The target is a DUF6966 domain-containing protein from Cardiobacterium, possibly a single domain of it.

Target sequence: MNYLDEIQNTVDDIIAILEKYDDDWANVFKRIKNNLYLNQKNTIRDIRYLYGGMGSFNDFVLQKDGNMPKDDNNKLYELRTKLYELCCQQTLS

Starting minibinder sequence: MTPEEVVDKLIEKGKNDPEALLYVLRTGDEEVIKILISRSSIAMVLYLREKYGSDFALKVQKALRFNKELQKEFRENPYKVLEEIEKASQ

Computed backbone of the complex, before any changes:
Amino acid sequence: MNYLDEIQNTVDDIIAILEKYDDDWANVFKRIKNNLYLNQKNTIRDIRYLYGGMGSFNDFVLQKDGNMPKDDNNKLYELRTKLYELCCQQTLS
Amino acid sequence: MTPEEVVDKLIEKGKNDPEALLYVLRTGDEEVIKILISRSSIAMVLYLREKYGSDFALKVQKALRFNKELQKEFRENPYKVLEEIEKASQ
């Protein structure tokens, strides 16, 4: 599987979770998905920019109906960690 | 052990044990609590849900998500930022 395909698959998995909890974040990643192959360098930079301090994509918590779903929060943690690592690999070439 | 080192251990433990975070948020040292809620969304959300309610916890996360300046301010002075968000959400 090539580099961009890994990113797109990770983004797809992230969208699937976000659609259940947070339309604003889901729409951000849907735009990323649409632009990834058309504008790779800028899209990867845009993904990295989402990783910041408290409440950024790097460290926010899924909530619904007054609850924090443990399994989906754990899956999101794994996926956002993987996405950041993938987006940082490109800077080495 | 410094308060920051305590917080780092609590964040790691809290990934699988949110009750440990709740215990510290209820009974712990004030400086540890301040640092913890400024560096961990899970700890912040648990704290806000208890003190203010779930709607406010979500509102705070939404206020921070795309605002890098507010994220930086929150890390430095979380209680001031929380007061500002609460006041604005009248």

None of these binders has been made or tested, so every structure and binding effect here is a prediction.

The I37Y+Q71E variant is predicted to leave the binder less able to bind the target. Binder I37 only grazes target M54, while binder Q71 rests on target G53 and hydrogen-bonds to its backbone. The variant cannot be placed reliably, so either the bulkier ring or the new negative charge could be responsible.

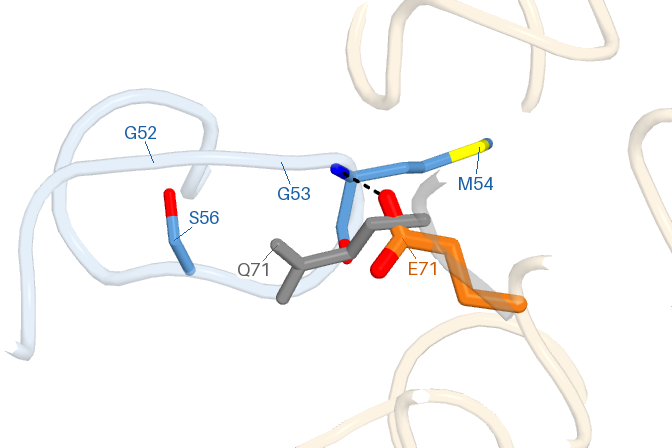
Q71E near target G52, G53 and M54, with the old side chain gray, the new one orange and target residues blue. In every panel, a dashed line is a polar contact in that particular model; some don't hold up in repeat predictions, and the text doesn't count them.

With Q61E+K68S, the binder is expected to bind about as before. Binder Q61 lies against target F60 and V61 and hydrogen-bonds to the latter's backbone, whereas glutamate just brushes F60. The short serine gives up binder K68's contacts with target Y49. New contacts from binder K15 and N16 may compensate. The starting design stays.

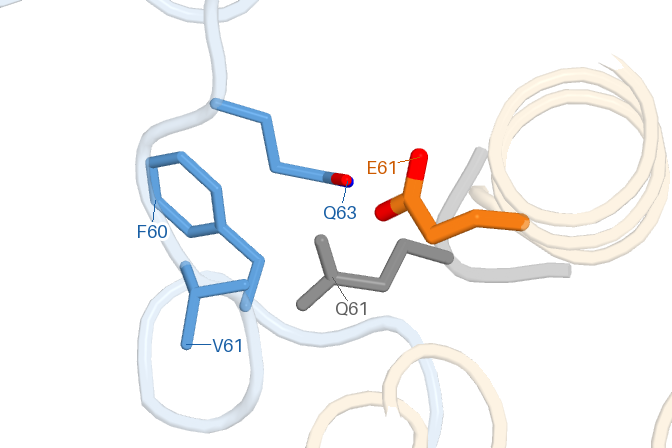
Q61E beside target F60, V61 and Q63.

With P18E+F66H introduced, predicted affinity holds roughly steady. Binder position 18 goes from no lasting contact to skimming target M68 and K70. In a binder loop, F66 covers target W25 and V28, but the more polar histidine only grazes target D24. That packing seems dispensable in this setting, though neither swap is kept.

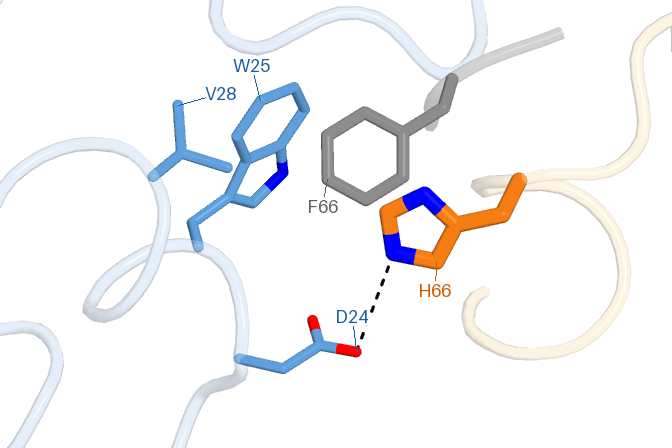
F66H beside target D24, W25 and V28.

I37V has little modelled effect on target engagement. Isoleucine and the smaller valine both make only glancing contact with target M54, so removing a methyl group probably costs little. The starting design remains the best design so far.

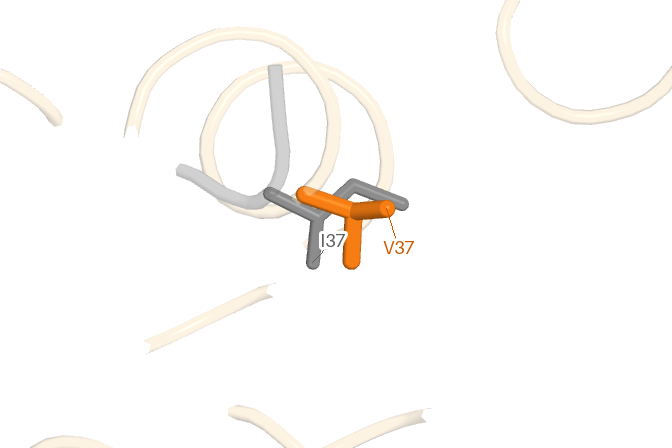
I37V, with no target residue close enough to be drawn.

The S41V variant is predicted to bind less well. S41, in the binder's fourth helix, hydrogen-bonds to target D59 through both its backbone and its side chain. Valine has no hydroxyl to offer, which may explain why no dependable complex emerges. The swap is set aside.

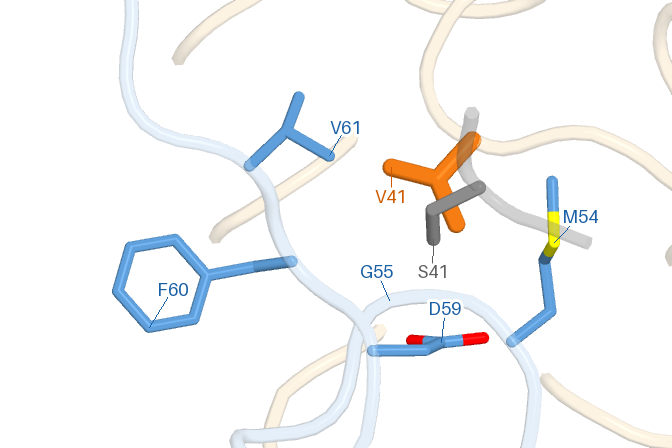
S41V near target M54, D59 and F60.

With S41V+R49H, the binder is expected to bind far more avidly. Binder V41 keeps a backbone hydrogen bond to target D59 and nestles against target M54, a good hydrophobic partner. Along the same helix, R49 gives up its hydrogen bond to the backbone of target G66, and histidine lies against target M68 instead. Binder I42 also gains a backbone bond to target D59, and binder E19 a salt bridge with target K70.

Since S41V alone is unfavorable, the shorter residue at 49 may let the helix settle in a way that suits valine. R49H is not tried alone, so the credit goes to the pair, which becomes the best design so far.

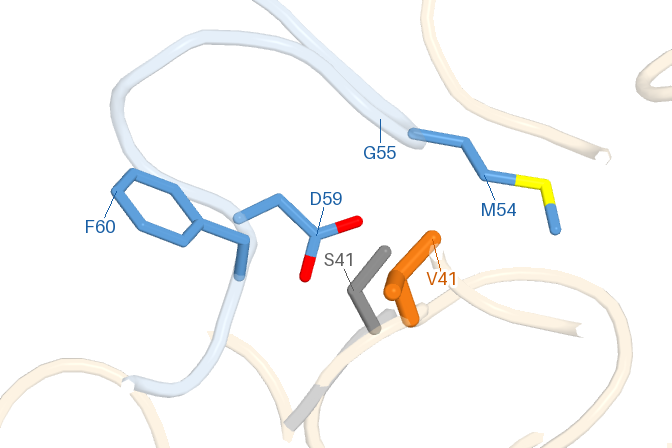
S41V near target M54, G55 and D59, with the old binder laid onto the new pose.

With E19Y introduced, predicted affinity falls sharply. Glutamate in the binder's second helix pairs with target K70, and tyrosine replaces its charge with a bulky, neutral ring. The complex becomes uncertain, plausibly through the lost salt bridge or a poor fit. E19 stays.

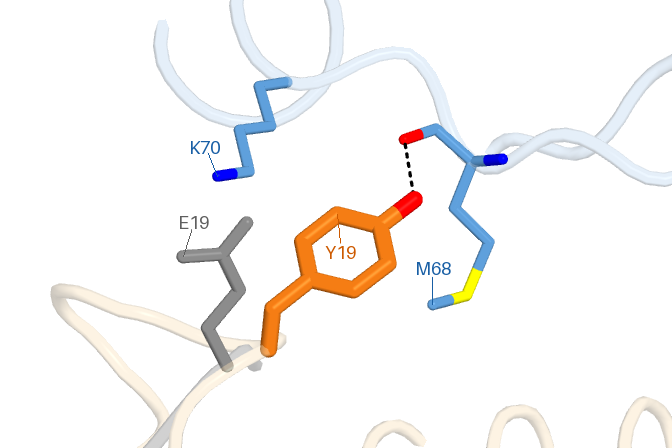
E19Y beside target M68 and K70.

K15R+L58A improves modelled engagement of the target. K15, in the binder's first helix, leans on target Y77. Arginine, with more hydrogen-bond donors, instead reaches the backbone of target G52 and lies against target N58, keeping its own backbone bond to target R80. Alanine at binder position 58 loosens contact with target Q63, while binder K62 gains a salt bridge with target D24. The contributions cannot be separated, and both swaps are carried forward.

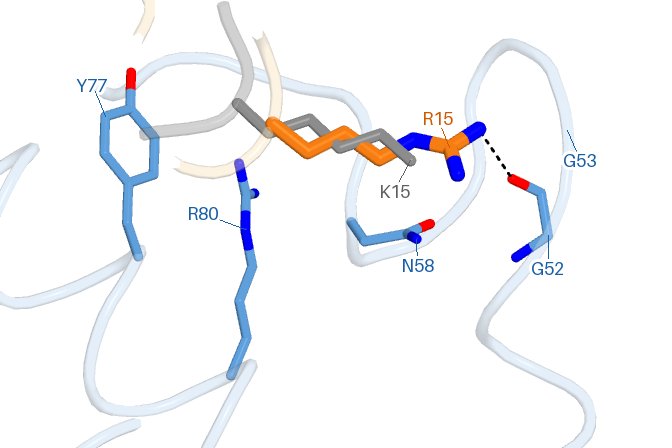
K15R among target G52, N58, Y77 and R80.

The H49T variant is predicted to be far less able to bind. Binder H49 sits against target M68, and the short, branched threonine probably cannot cover that methionine as the ring does. No trustworthy binding arrangement is found, and histidine stays.

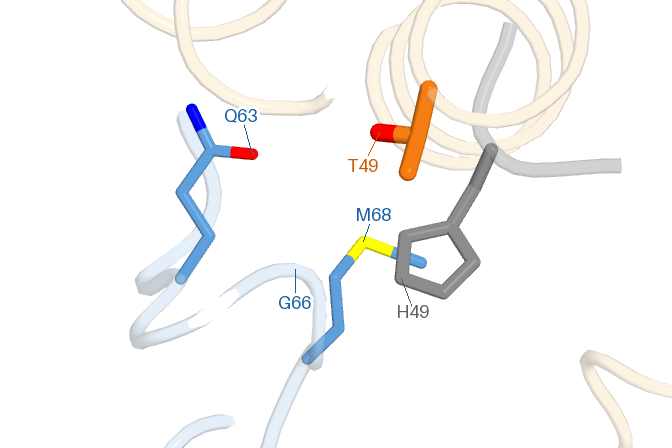
H49T near target Q63, G66 and M68.

With R15L, the binder is expected to bind far less avidly, and its position on the target is unresolved. Leucine cannot reproduce the side-chain hydrogen bond from binder R15 to target G52. Since lysine also supports a complex, this site seems to prefer a long, positively charged residue. R15 is retained.

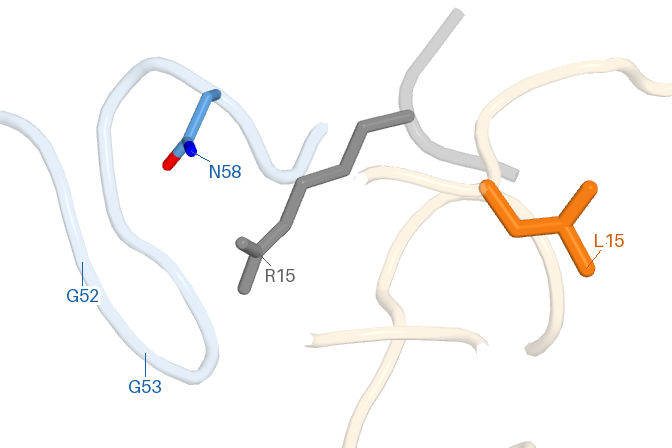
R15L near target G52, G53 and N58, with the variant laid onto the earlier design's pose.

With H49K+R65M introduced, computed affinity drops steeply. Lysine removes the binder's ring from target M68. Binder R65, in a loop, forms a salt bridge with target D23 and lies along target W25; methionine offers length but no charge. Without a reliable complex, the two losses cannot be weighed, and the variant is discarded.

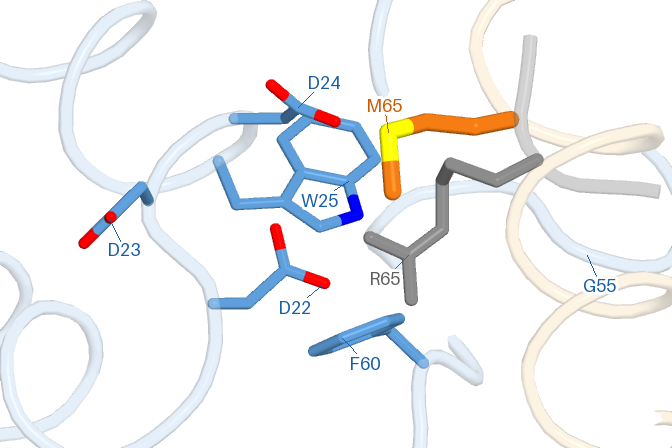
R65M near target D23, D24 and W25.

E31R+R65F greatly reduces predicted engagement and leaves no convincing complex. Binder E31 has no persistent target contact, though reversing its charge could act indirectly. Phenylalanine at binder position 65 might suit target W25 but cannot form a salt bridge with target D23, making it the likelier culprit. Neither swap is kept.

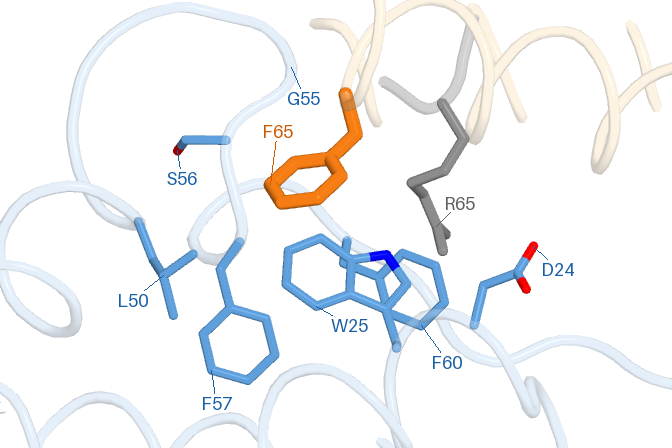
R65F near target D24, W25 and F60.

The R15M+R65H variant is predicted to bind far more weakly and cannot be positioned with confidence. Methionine cannot donate a side-chain hydrogen bond to target G52, and histidine, shorter than arginine and mostly neutral, is a poor partner for target D23. R15L suggests that losing the first arginine could be enough. Both arginines stay.

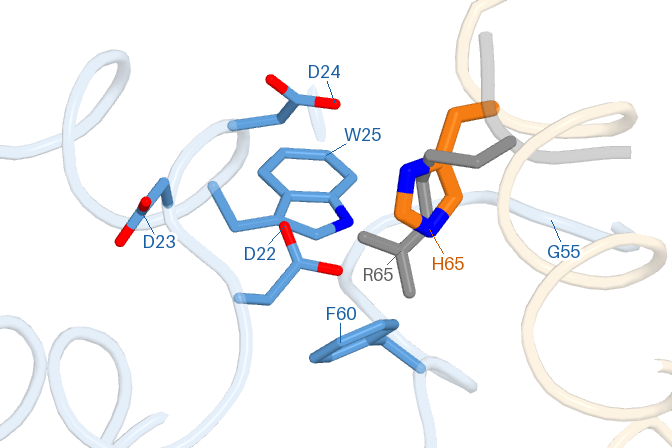
R65H near target D23, D24 and W25.

With L64M, the binder is expected to bind much as before. Leucine in the binder's fifth helix just brushes target M54, while the more flexible methionine settles against it, as does binder Q71. The added packing brings no clear benefit, and L64 stays.

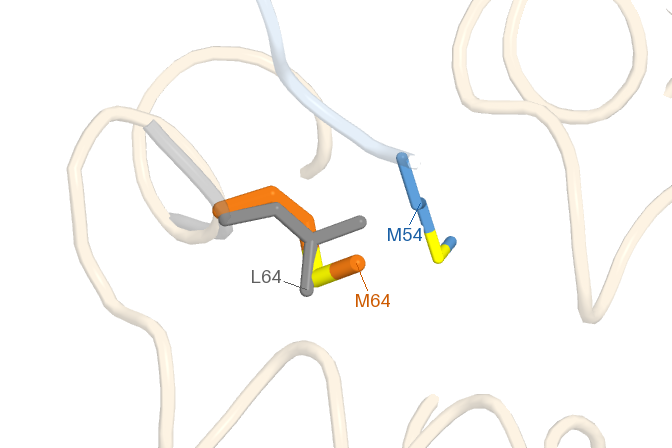
L64M beside target M54.

With N16K introduced, predicted affinity rises. Asparagine at the binder's position 16 hydrogen-bonds to target T81, whereas lysine lies against target Y77. A long, positively charged side chain suits an aromatic ring, which may explain the gain. Binder H49 also picks up a hydrogen bond to the backbone of target G66. This becomes the best design so far.

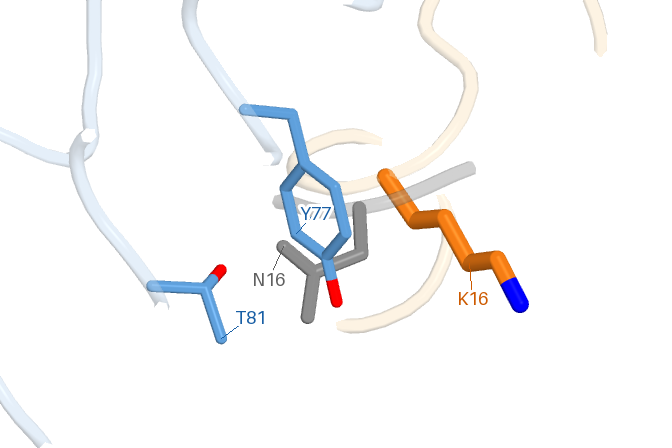
N16K beside target Y77 and T81.

K16I+R65E strongly reduces modelled engagement, with no credible placement on the target. Isoleucine lacks the reach and charge of binder K16 at target Y77. Glutamate at binder position 65 puts a negative charge near target D23 and D24, probably turning attraction into repulsion. Either swap could contribute, and both are dropped.

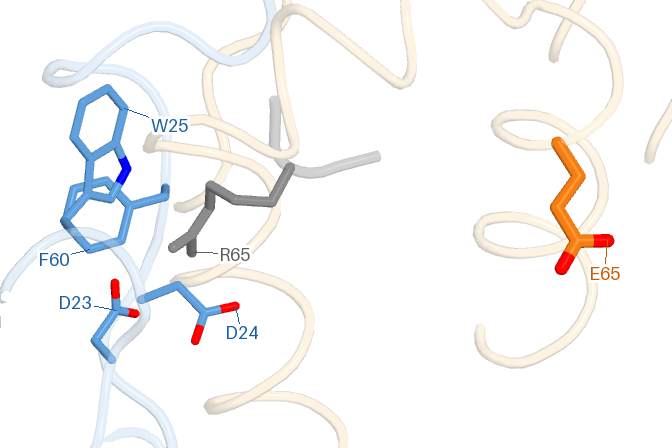
R65E near target D23, D24 and W25, with the variant laid onto the earlier design's pose.

The I42V+H49M variant is predicted to be much less able to bind. Binder I42 contacts target D59, F60 and V61 and makes a backbone hydrogen bond to D59; valine keeps only the V61 contact. Methionine at binder position 49 still meets target M68 but loses the bond to target G66. The helix appears to loosen at both points, and the variant is not kept.

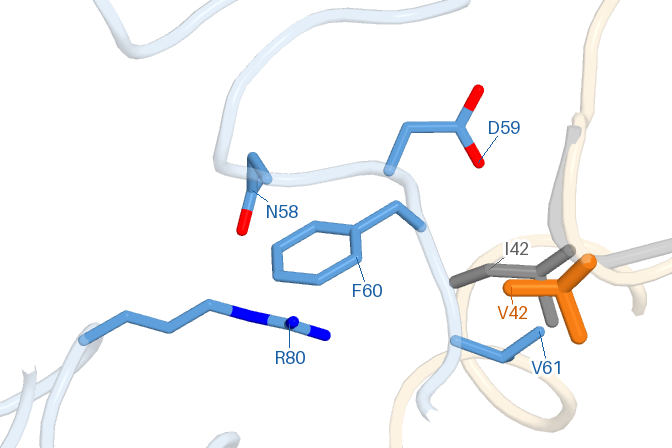
I42V, from I42V+H49M, near target D59, F60 and V61.

With R39E+I42V, the binder is expected to bind less avidly. Binder position 39 skims target M54 and D59 before and after, and here V42 keeps all of isoleucine's contacts, so the contacts do not explain the decline. Glutamate may be repelled by target D59, or valine may fill the space less snugly. Neither swap is carried forward.

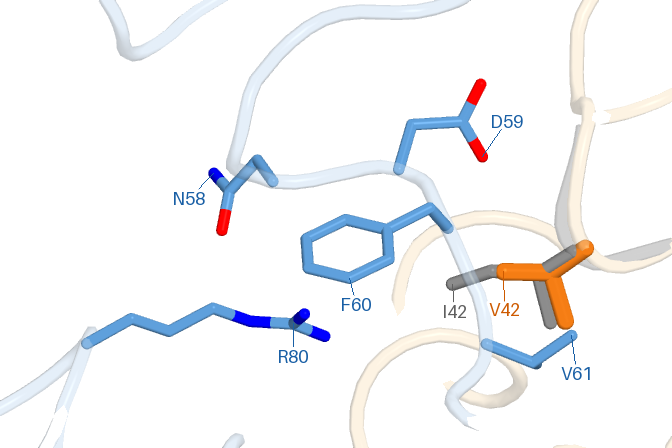
I42V, from R39E+I42V, near target D59, F60 and V61.

The best design overall carries K15R+N16K+S41V+R49H+L58A. It is predicted to bind far better than the starting design, with a confidently modelled interface.

Final sequence: MTPEEVVDKLIEKGRKDPEALLYVLRTGDEEVIKILISRSVIAMVLYLHEKYGSDFAAKVQKALRFNKELQKEFRENPYKVLEEIEKASQ

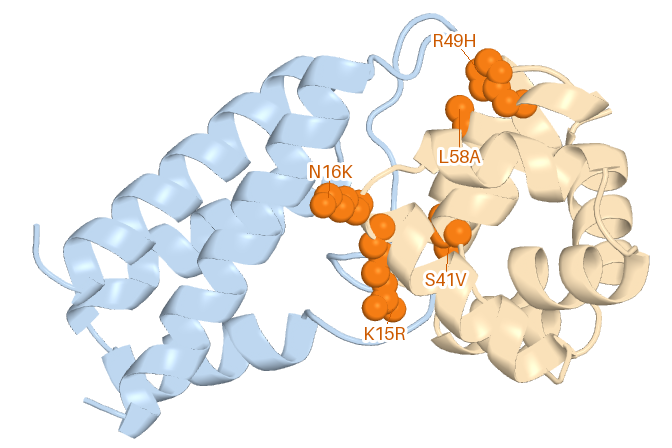
The final complex, with the target pale blue, the binder pale orange and side chains that differ from the start as orange spheres.

The predictions favor a binder that lays hydrophobic side chains along the target's loop residues M54, F60, V61 and M68. Binder V41, I42, V45, L46 and F74 supply that surface, with V41 and I42 also making backbone hydrogen bonds to target D59. Histidine is favored at binder position 49, where it both covers target M68 and bonds to target G66. Keep it together with V41, which is unfavorable alongside the original R49.

Around this core, the predictions favor long, positively charged binder residues: R15 toward target G52 and N58, K16 against target Y77, K62 at target D24, and R65 at target D23 and W25. Binder E19 is also worth keeping, although its salt bridge with target K70 is not seen in the final model.

They disfavor leucine at binder position 15, tyrosine at 19 and threonine at 49. Every variant that replaces binder R65 or shortens I42 also has lower predicted affinity, though each includes a second swap. Small hydrophobic adjustments near target M54, such as I37V or L64M, are tolerated but offer no predicted gain.